The starting design was a 78-residue helical minibinder that laid its first two helices across the target, a winged helix-turn-helix domain-containing protein from Nocardioides. All structures and binding outcomes here were computed, and none was measured.

Starting design: PPGLSPGERAERRAQARAQRLFAAEHDELLSLVQKKEKTNPALAEVIQGYVHFIDDNAGNVNEMRKIIRALIRFLRAQ

Target: MIEVQDVRVDPSARRMWRGDREILLSRKEFDLVHALIVRAGSIVTREELMRDVWGVTFWTSSKTIDVHLGWVRRKLGDDTRQPRLITTIRGQGLRFELAEAVEAGSA

The predicted pose of the binder on its target:
Amino acid sequence: MIEVQDVRVDPSARRMWRGDREILLSRKEFDLVHALIVRAGSIVTREELMRDVWGVTFWTSSKTIDVHLGWVRRKLGDDTRQPRLITTIRGQGLRFELAEAVEAGSA
Amino acid sequence: PPGLSPGERAERRAQARAQRLFAAEHDELLSLVQKKEKTNPALAEVIQGYVHFIDDNAGNVNEMRKIIRALIRFLRAQ
Repeated sequence: MIEVQDVRVDPSARRMWRGDREILLSRKEFDLVHALIVRAGSIVTREELMRDVWGVTFWTSSKTIDVHLGWVRRKLGDDTRQPRLITTIRGQGLRFELAEAVEAGSA
Repeated sequence: PPGLSPGERAERRAQARAQRLFAAEHDELLSLVQKKEKTNPALAEVIQGYVHFIDDNAGNVNEMRKIIRALIRFLRAQ
């Protein structure tokens, strides 16, 4: 069981919660969140995500990641002006924030 | 024999082209899904299920491209 902020992930059961609410994700949406949360606090590049989540080397597409990120944020309730769970680090990649995304924005 | 025959090189080039087309067509499908989410979110969610199937089978490029193109035609007719 992985827990960061109020998000809990059970990788073996492929289940995820935000607070008390279970979040039903597609396989790729789950894999995207999982790839980020296991490295919470660190930037994961878009190239790493395509390799680790989509498992292909021929397919270069930022649209796939961004569209899935949008779906994930909506399902997690993080589709706001200031996402508190998963942030985009322009020019670098994505990061699952360790605590209170507002504080991450101040550092 | 060392290296690939001319027929094998042609097949490799065809595969590379199919992979590039897959990527472009997949991006187009995603754009149409995002657009449909605004007007018919239930239908968009059904199509997202096909996107997940395509992504899980992306190694079968030419067969997945057939599905992608059919979905693009369907969504554009909506």

The binder's first helix ran from a target loop bearing Phe58, Trp59 and Ser61 along the target helix that carries Lys63, Thr64, Val67, Trp71 and Arg74. Its second helix met Trp71 from another side and reached the target's Ser26, Arg27, Lys28 and Trp54. Each step made one mutation in the incumbent, the best design up to that point.

The binder was first altered by Q19L, and its predicted grip on the target loosened. Gln19 had rested against the target's Phe58, and leucine did too. The binder's Ala58 also reached that ring, while its Asp55 lost touch with the target's Lys28. Leucine would ordinarily suit an aromatic neighbor, but this site may prefer some polarity. Gln19 stayed.

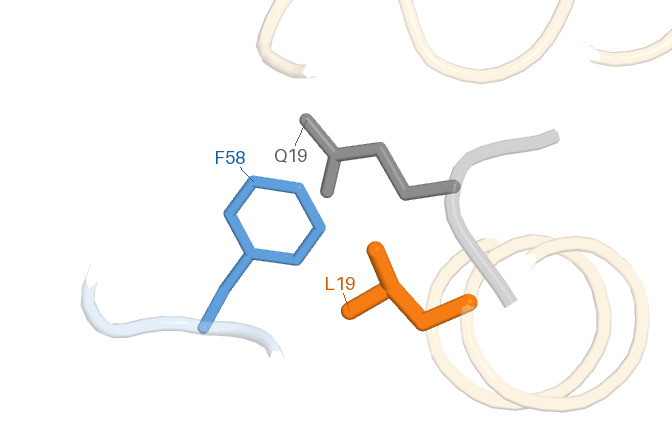
Q19L beside the target's Phe58, with the old side chain in gray, the new one in orange and target residues in blue. Throughout, dashed lines are the polar contacts of just the one model drawn; the text counts only contacts that most of the models share.

By the model's reckoning, the D27K variant was a weaker binder than the incumbent. Asp27 had hydrogen-bonded to the target's Ser61 and leaned against its Lys63; lysine kept only the Lys63 contact. Setting a long, positive side chain beside another lysine was probably the greater fault, and the mutation was dropped.

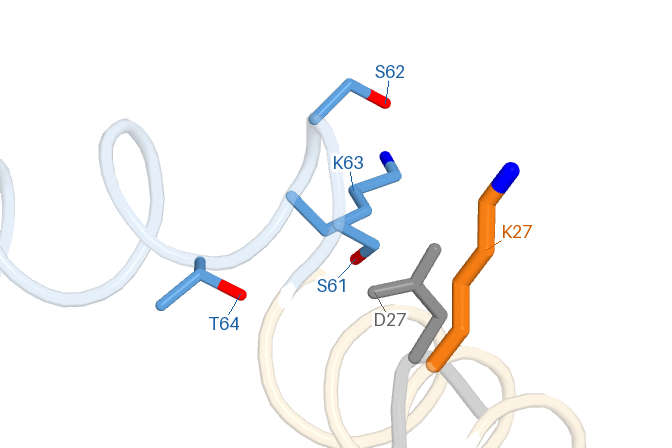
D27K with the target's Ser61, Ser62, Lys63 and Thr64.

The binder with Q48N was predicted to be a weaker hit than the incumbent. Both amides lay against the target's Trp71, so the contacts offered no clear explanation. Asparagine is a methylene shorter and may have covered the indole less well. Gln48 was retained.

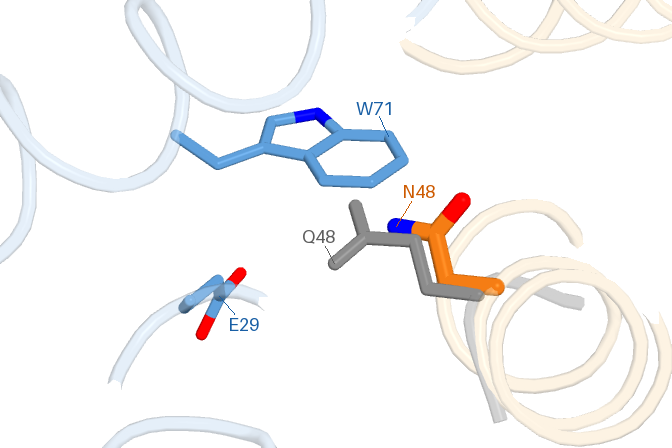
Q48N with the target's Glu29 and Trp71.

The next mutation was E37W, which greatly loosened the modelled grip. Glu37 had lain against the target's Trp71, hydrogen-bonded to it and formed a salt bridge with its Arg74. With tryptophan, the binder could not be placed reliably, so there were no new contacts to read. Presumably a bulky, neutral ring could not replace a carboxylate that suited both partners, and Glu37 remained.

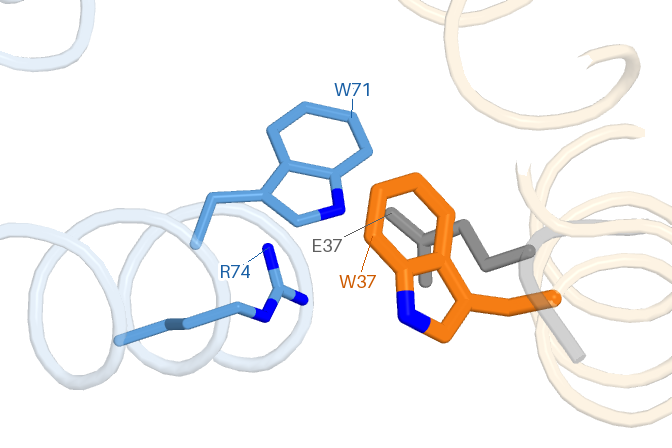
E37W with the target's Trp71 and Arg74.

The D56R variant was computed to be a much weaker binder than the incumbent. Asp56 had formed salt bridges with the target's Arg27 and Lys28, whereas arginine only grazed Arg27. A large cation facing a basic patch was likely both repelled and poorly accommodated. The mutation was discarded.

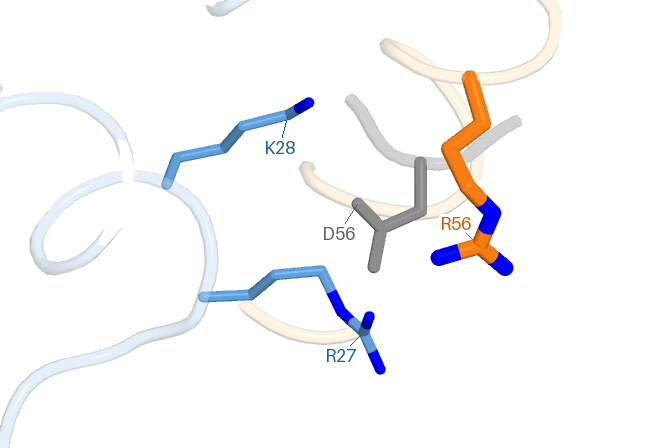
D56R with the target's Arg27 and Lys28.

With Q19H, the binder was a predicted hit comparable to the incumbent. Histidine sat against the target's Phe58 as glutamine had. Both are polar with a flat end, which may be why histidine was tolerated where leucine was not. With nothing gained, Gln19 was left in place.

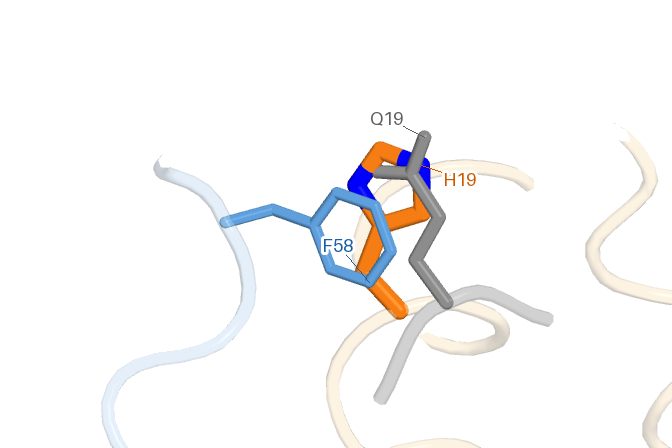
Q19H with the target's Phe58.

The binder was then altered by H26F, and its predicted grip tightened. Phenylalanine lay against the target's Trp59 as histidine had, and the more hydrophobic ring plausibly suited that surface better. The binder's Asp27, Ser31 and Val51 gained close contact with the target's Ser61, Lys63 and Trp71, respectively. The improvement came even though binder Asp56 lost its salt bridges and Asp55 no longer nestled against the target's Trp54. This variant became the incumbent.

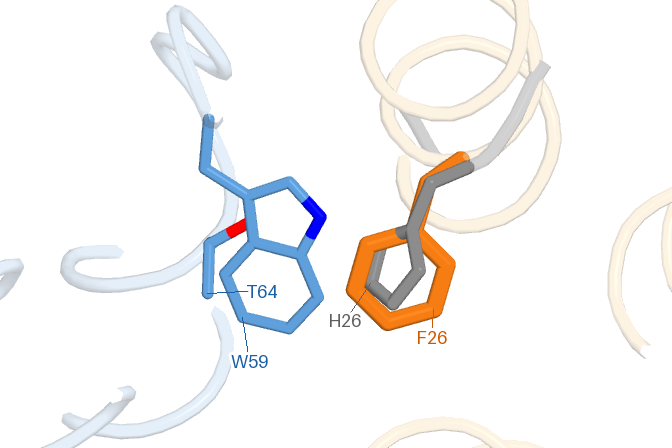
H26F with the target's Trp59 and Thr64.

In the model's estimate, the D56N variant bound more weakly than the new incumbent. Aspartate and asparagine both simply touched the target's Arg27, so no lost contact accounted for the result. The negative charge may have helped at a distance in this pose. Asp56 was kept.

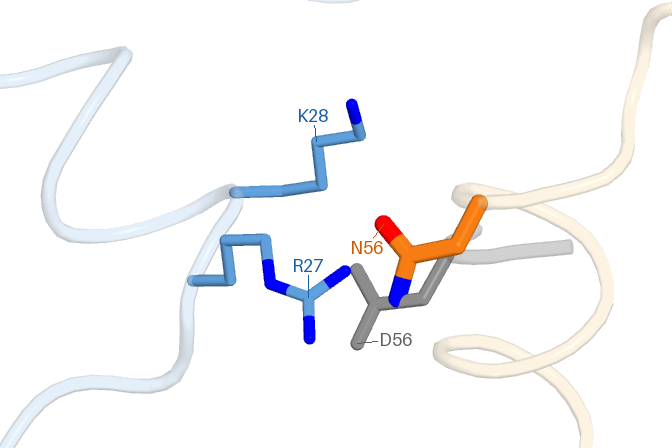
D56N with the target's Arg27 and Lys28.

The binder carrying A23Q came out as a comparable hit in the prediction. Glutamine preserved alanine's contact with the target's Trp59 and added a hydrogen bond to the backbone of its Phe58. Elsewhere, binder Gln34 gained a hydrogen bond to the target's Lys63, while binder Ser31 lost close contact with that lysine. The new bonds may only have repaid the cost of taking polar groups out of water, and the incumbent stood.

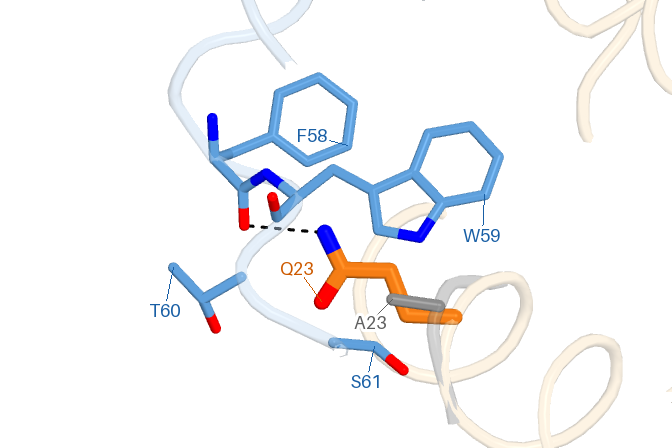
A23Q with the target's Phe58, Trp59, Thr60 and Ser61.

Introducing D56F loosened the computed grip severely. Phenylalanine touched the target's Arg27 just as aspartate had, so the contacts did not explain the size of the loss. Taken with the arginine result, it suggested that bulk was unwelcome at this charged spot. The mutation was not kept.

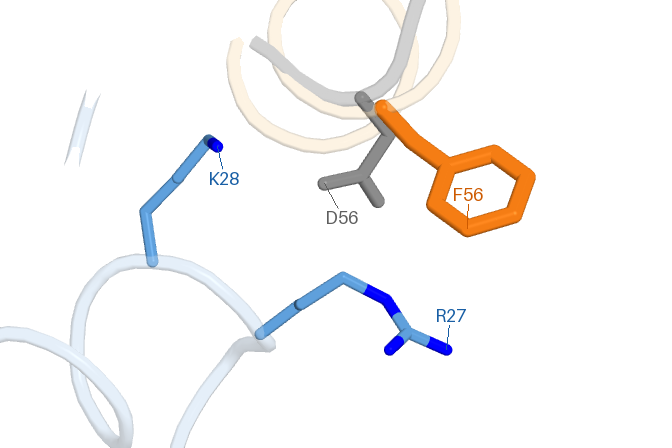
D56F with the target's Arg27 and Lys28.

By the model's reckoning, the A23M variant was a stronger binder than the incumbent. Where alanine had touched the target's Trp59, methionine lay against its Phe58. Binder Asp27 gained a hydrogen bond to the target's Thr64 and binder Leu30 reached its His68, although Ser31 on the binder drew back from the target's Lys63. A flexible, nonpolar chain seemingly filled the space by the loop more profitably than the similarly long but polar glutamine. Met23 joined Phe26 in the incumbent.

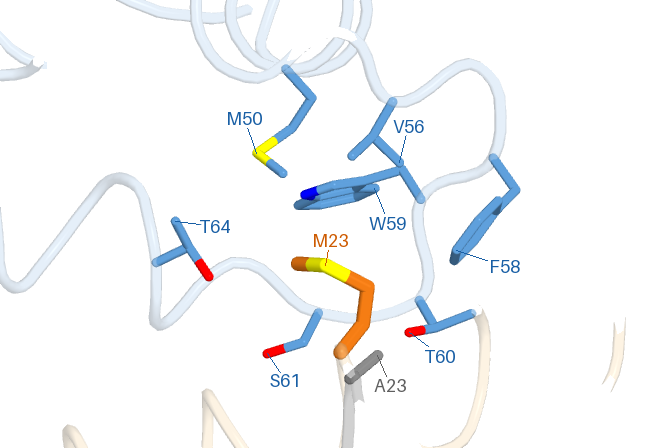
A23M with the target's Met50, Val56, Phe58, Trp59, Thr60, Ser61 and Thr64.

The binder with H52M was predicted to be a far weaker hit. His52 had spanned the target's Ser26 and Trp71, but methionine reached only Ser26. The newly acquired contacts of binder Asp27 with target Thr64 and binder Leu30 with target His68 also vanished, and a restored salt bridge from binder Asp56 to target Arg27 did not compensate. The flat imidazole against Trp71 probably helped seat the whole binder, and His52 stayed.

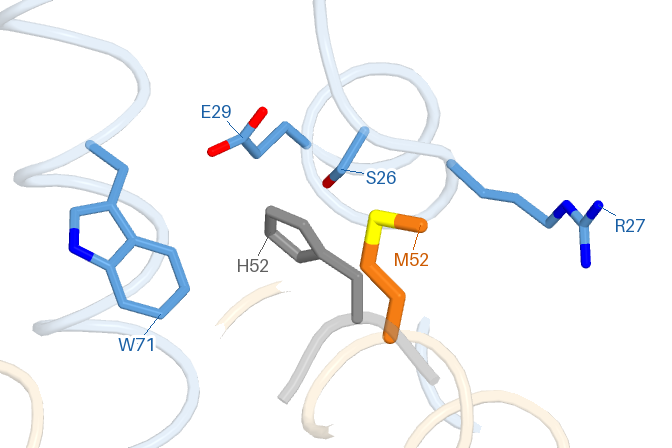
H52M with the target's Ser26, Arg27, Glu29 and Trp71.

The binder was next altered by V51T, which loosened its predicted grip. Val51 had sat snugly against the target's Trp71, while threonine only brushed it; binder Leu30 meanwhile traded the target's Lys63 for Trp71. Valine and threonine are nearly the same shape, so the likely cost was putting a hydroxyl where a methyl had met the ring. Val51 was retained.

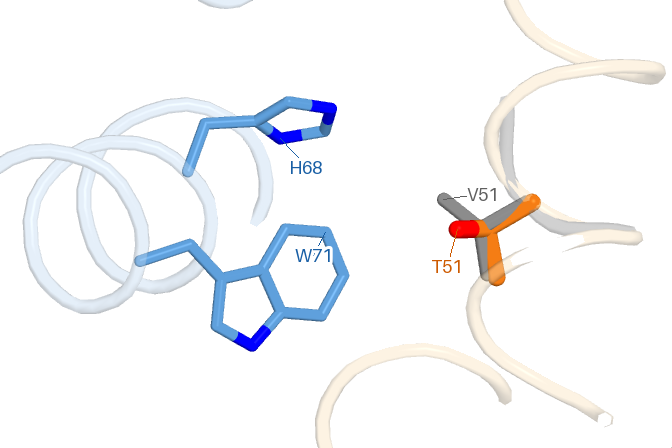
V51T with the target's His68 and Trp71.

The model rated the D27A variant a stronger binder than the incumbent. Asp27 had hydrogen-bonded to the target's Ser61 and to Thr64, including its backbone; alanine gave all that up and merely touched the target's Lys63. However, binder Met23 now reached the target's Thr64, Phe26 its His68, and Leu30 its Trp71 in place of Lys63. The small side chain probably let the first helix settle closer and spared the cost of burying a charge, neither of which lysine could have offered. Ala27 was carried forward with Met23 and Phe26.

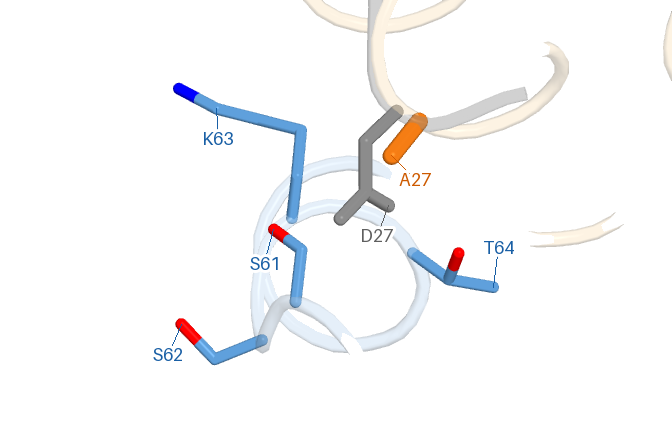
D27A with the target's Ser61, Ser62, Lys63 and Thr64.

With D55L, the binder was a much weaker predicted hit than the incumbent. Asp55 had lain against the target's Lys28 and hydrogen-bonded to its Trp54 and His68. The leucine variant yielded no trustworthy model of the complex. Leucine is similarly branched but cannot hydrogen-bond, so it would presumably have left those ring nitrogens without a partner. Asp55 remained.

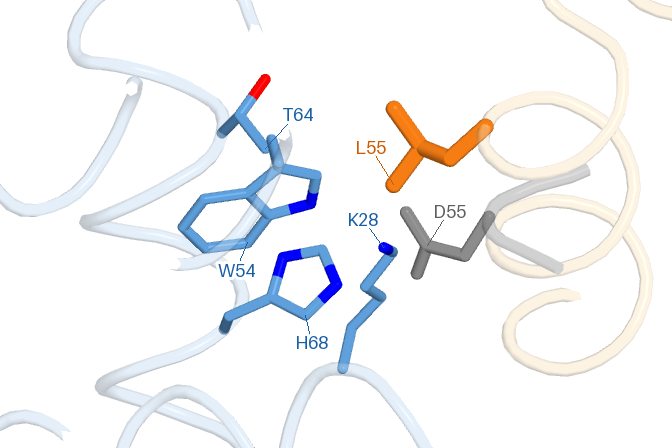
D55L with the target's Lys28, Trp54, Thr64 and His68.

The mutation R20E left the modelled grip about as it was. Arginine and glutamate both rested against the target's Phe58. Since reversing the charge made so little difference, the contact probably depended on the aliphatic stem they share. The incumbent kept Arg20.

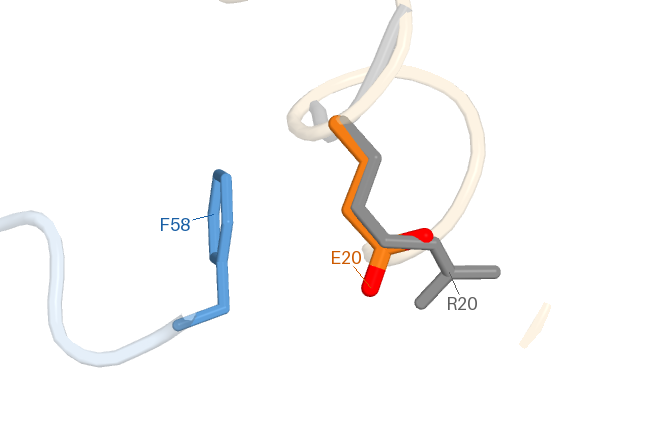
R20E with the target's Phe58.

The F26Y variant was computed to be a weaker binder than the incumbent. Phe26 by now lay against the target's Thr64 and His68; tyrosine kept those contacts and also touched and hydrogen-bonded to the target's Trp54. But binder Asp55 lost its own bond to Trp54, Met23 shifted from the target's Thr64 to Trp54, and Ala27 left the target's Lys63. The hydroxyl seemingly displaced a better partner and disturbed the surrounding fit, so Phe26 was kept.

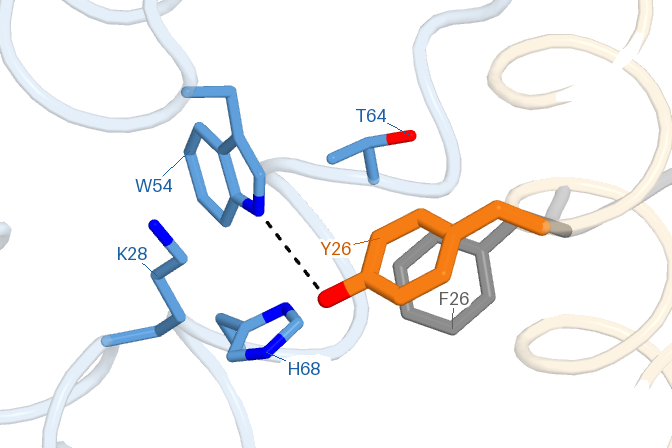
F26Y with the target's Lys28, Trp54, Thr64 and His68.

The binder with D56N, made this time on the triple mutant, was predicted to be a hit comparable to the incumbent. Asp56 had a salt bridge to the target's Arg27 in this background; asparagine lost it but still touched the arginine, and binder Ala27 slipped off the target's Lys63. The contacts did not explain why a mutation that had hurt earlier was now tolerated, though an improved first helix may have made the charge less important. The incumbent was unchanged.

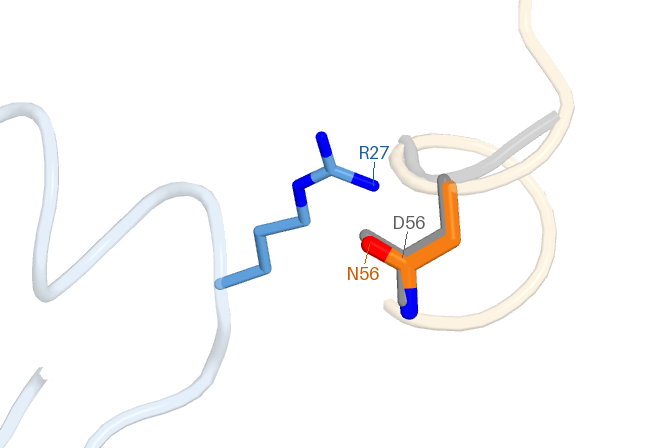
D56N with the target's Arg27.

The best design overall therefore carried A23M, H26F and D27A. It was predicted to bind far better than the starting design, and its interface was modelled with confidence.

Final design: PPGLSPGERAERRAQARAQRLFMAEFAELLSLVQKKEKTNPALAEVIQGYVHFIDDNAGNVNEMRKIIRALIRFLRAQ

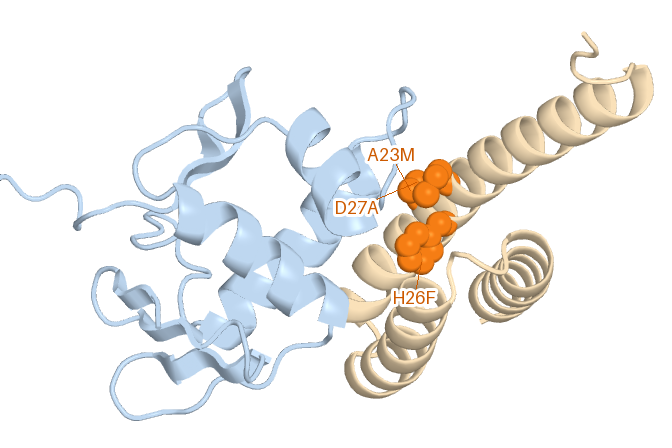
The final complex, with the target in pale blue, the binder in pale orange and the side chains that differ from the start as orange spheres.

For this target, the predictions favored a close, nonpolar fit along the middle of the binder's first helix: methionine at 23 against the target's Val56, Phe58 and Thr64, phenylalanine at 26 against its Thr64 and His68, and a small residue at 27 beside its Lys63. The binder's Leu30, never mutated, continued that surface to the target's Val67 and Trp71. That tryptophan appeared to be a hub, where the predictions preferred glutamine at binder position 48, nonpolar valine at 51 and the histidine ring at 52.

They also favored keeping carboxylates at binder position 37, facing the target's Trp71 and Arg74, and at 55, facing its Lys28, Trp54 and His68. Position 56 did best with a small polar side chain, aspartate being the safer choice, while 19 accepted glutamine or histidine and 20 took either charge. The changes to avoid were positive charges facing the target's Lys63 or Arg27, large hydrophobic residues at binder positions 37, 55 and 56, leucine at 19, and hydroxyls at 26 or 51. Extra hydrogen bonds did not in themselves improve predicted binding, and were best not bought at the expense of a close fit.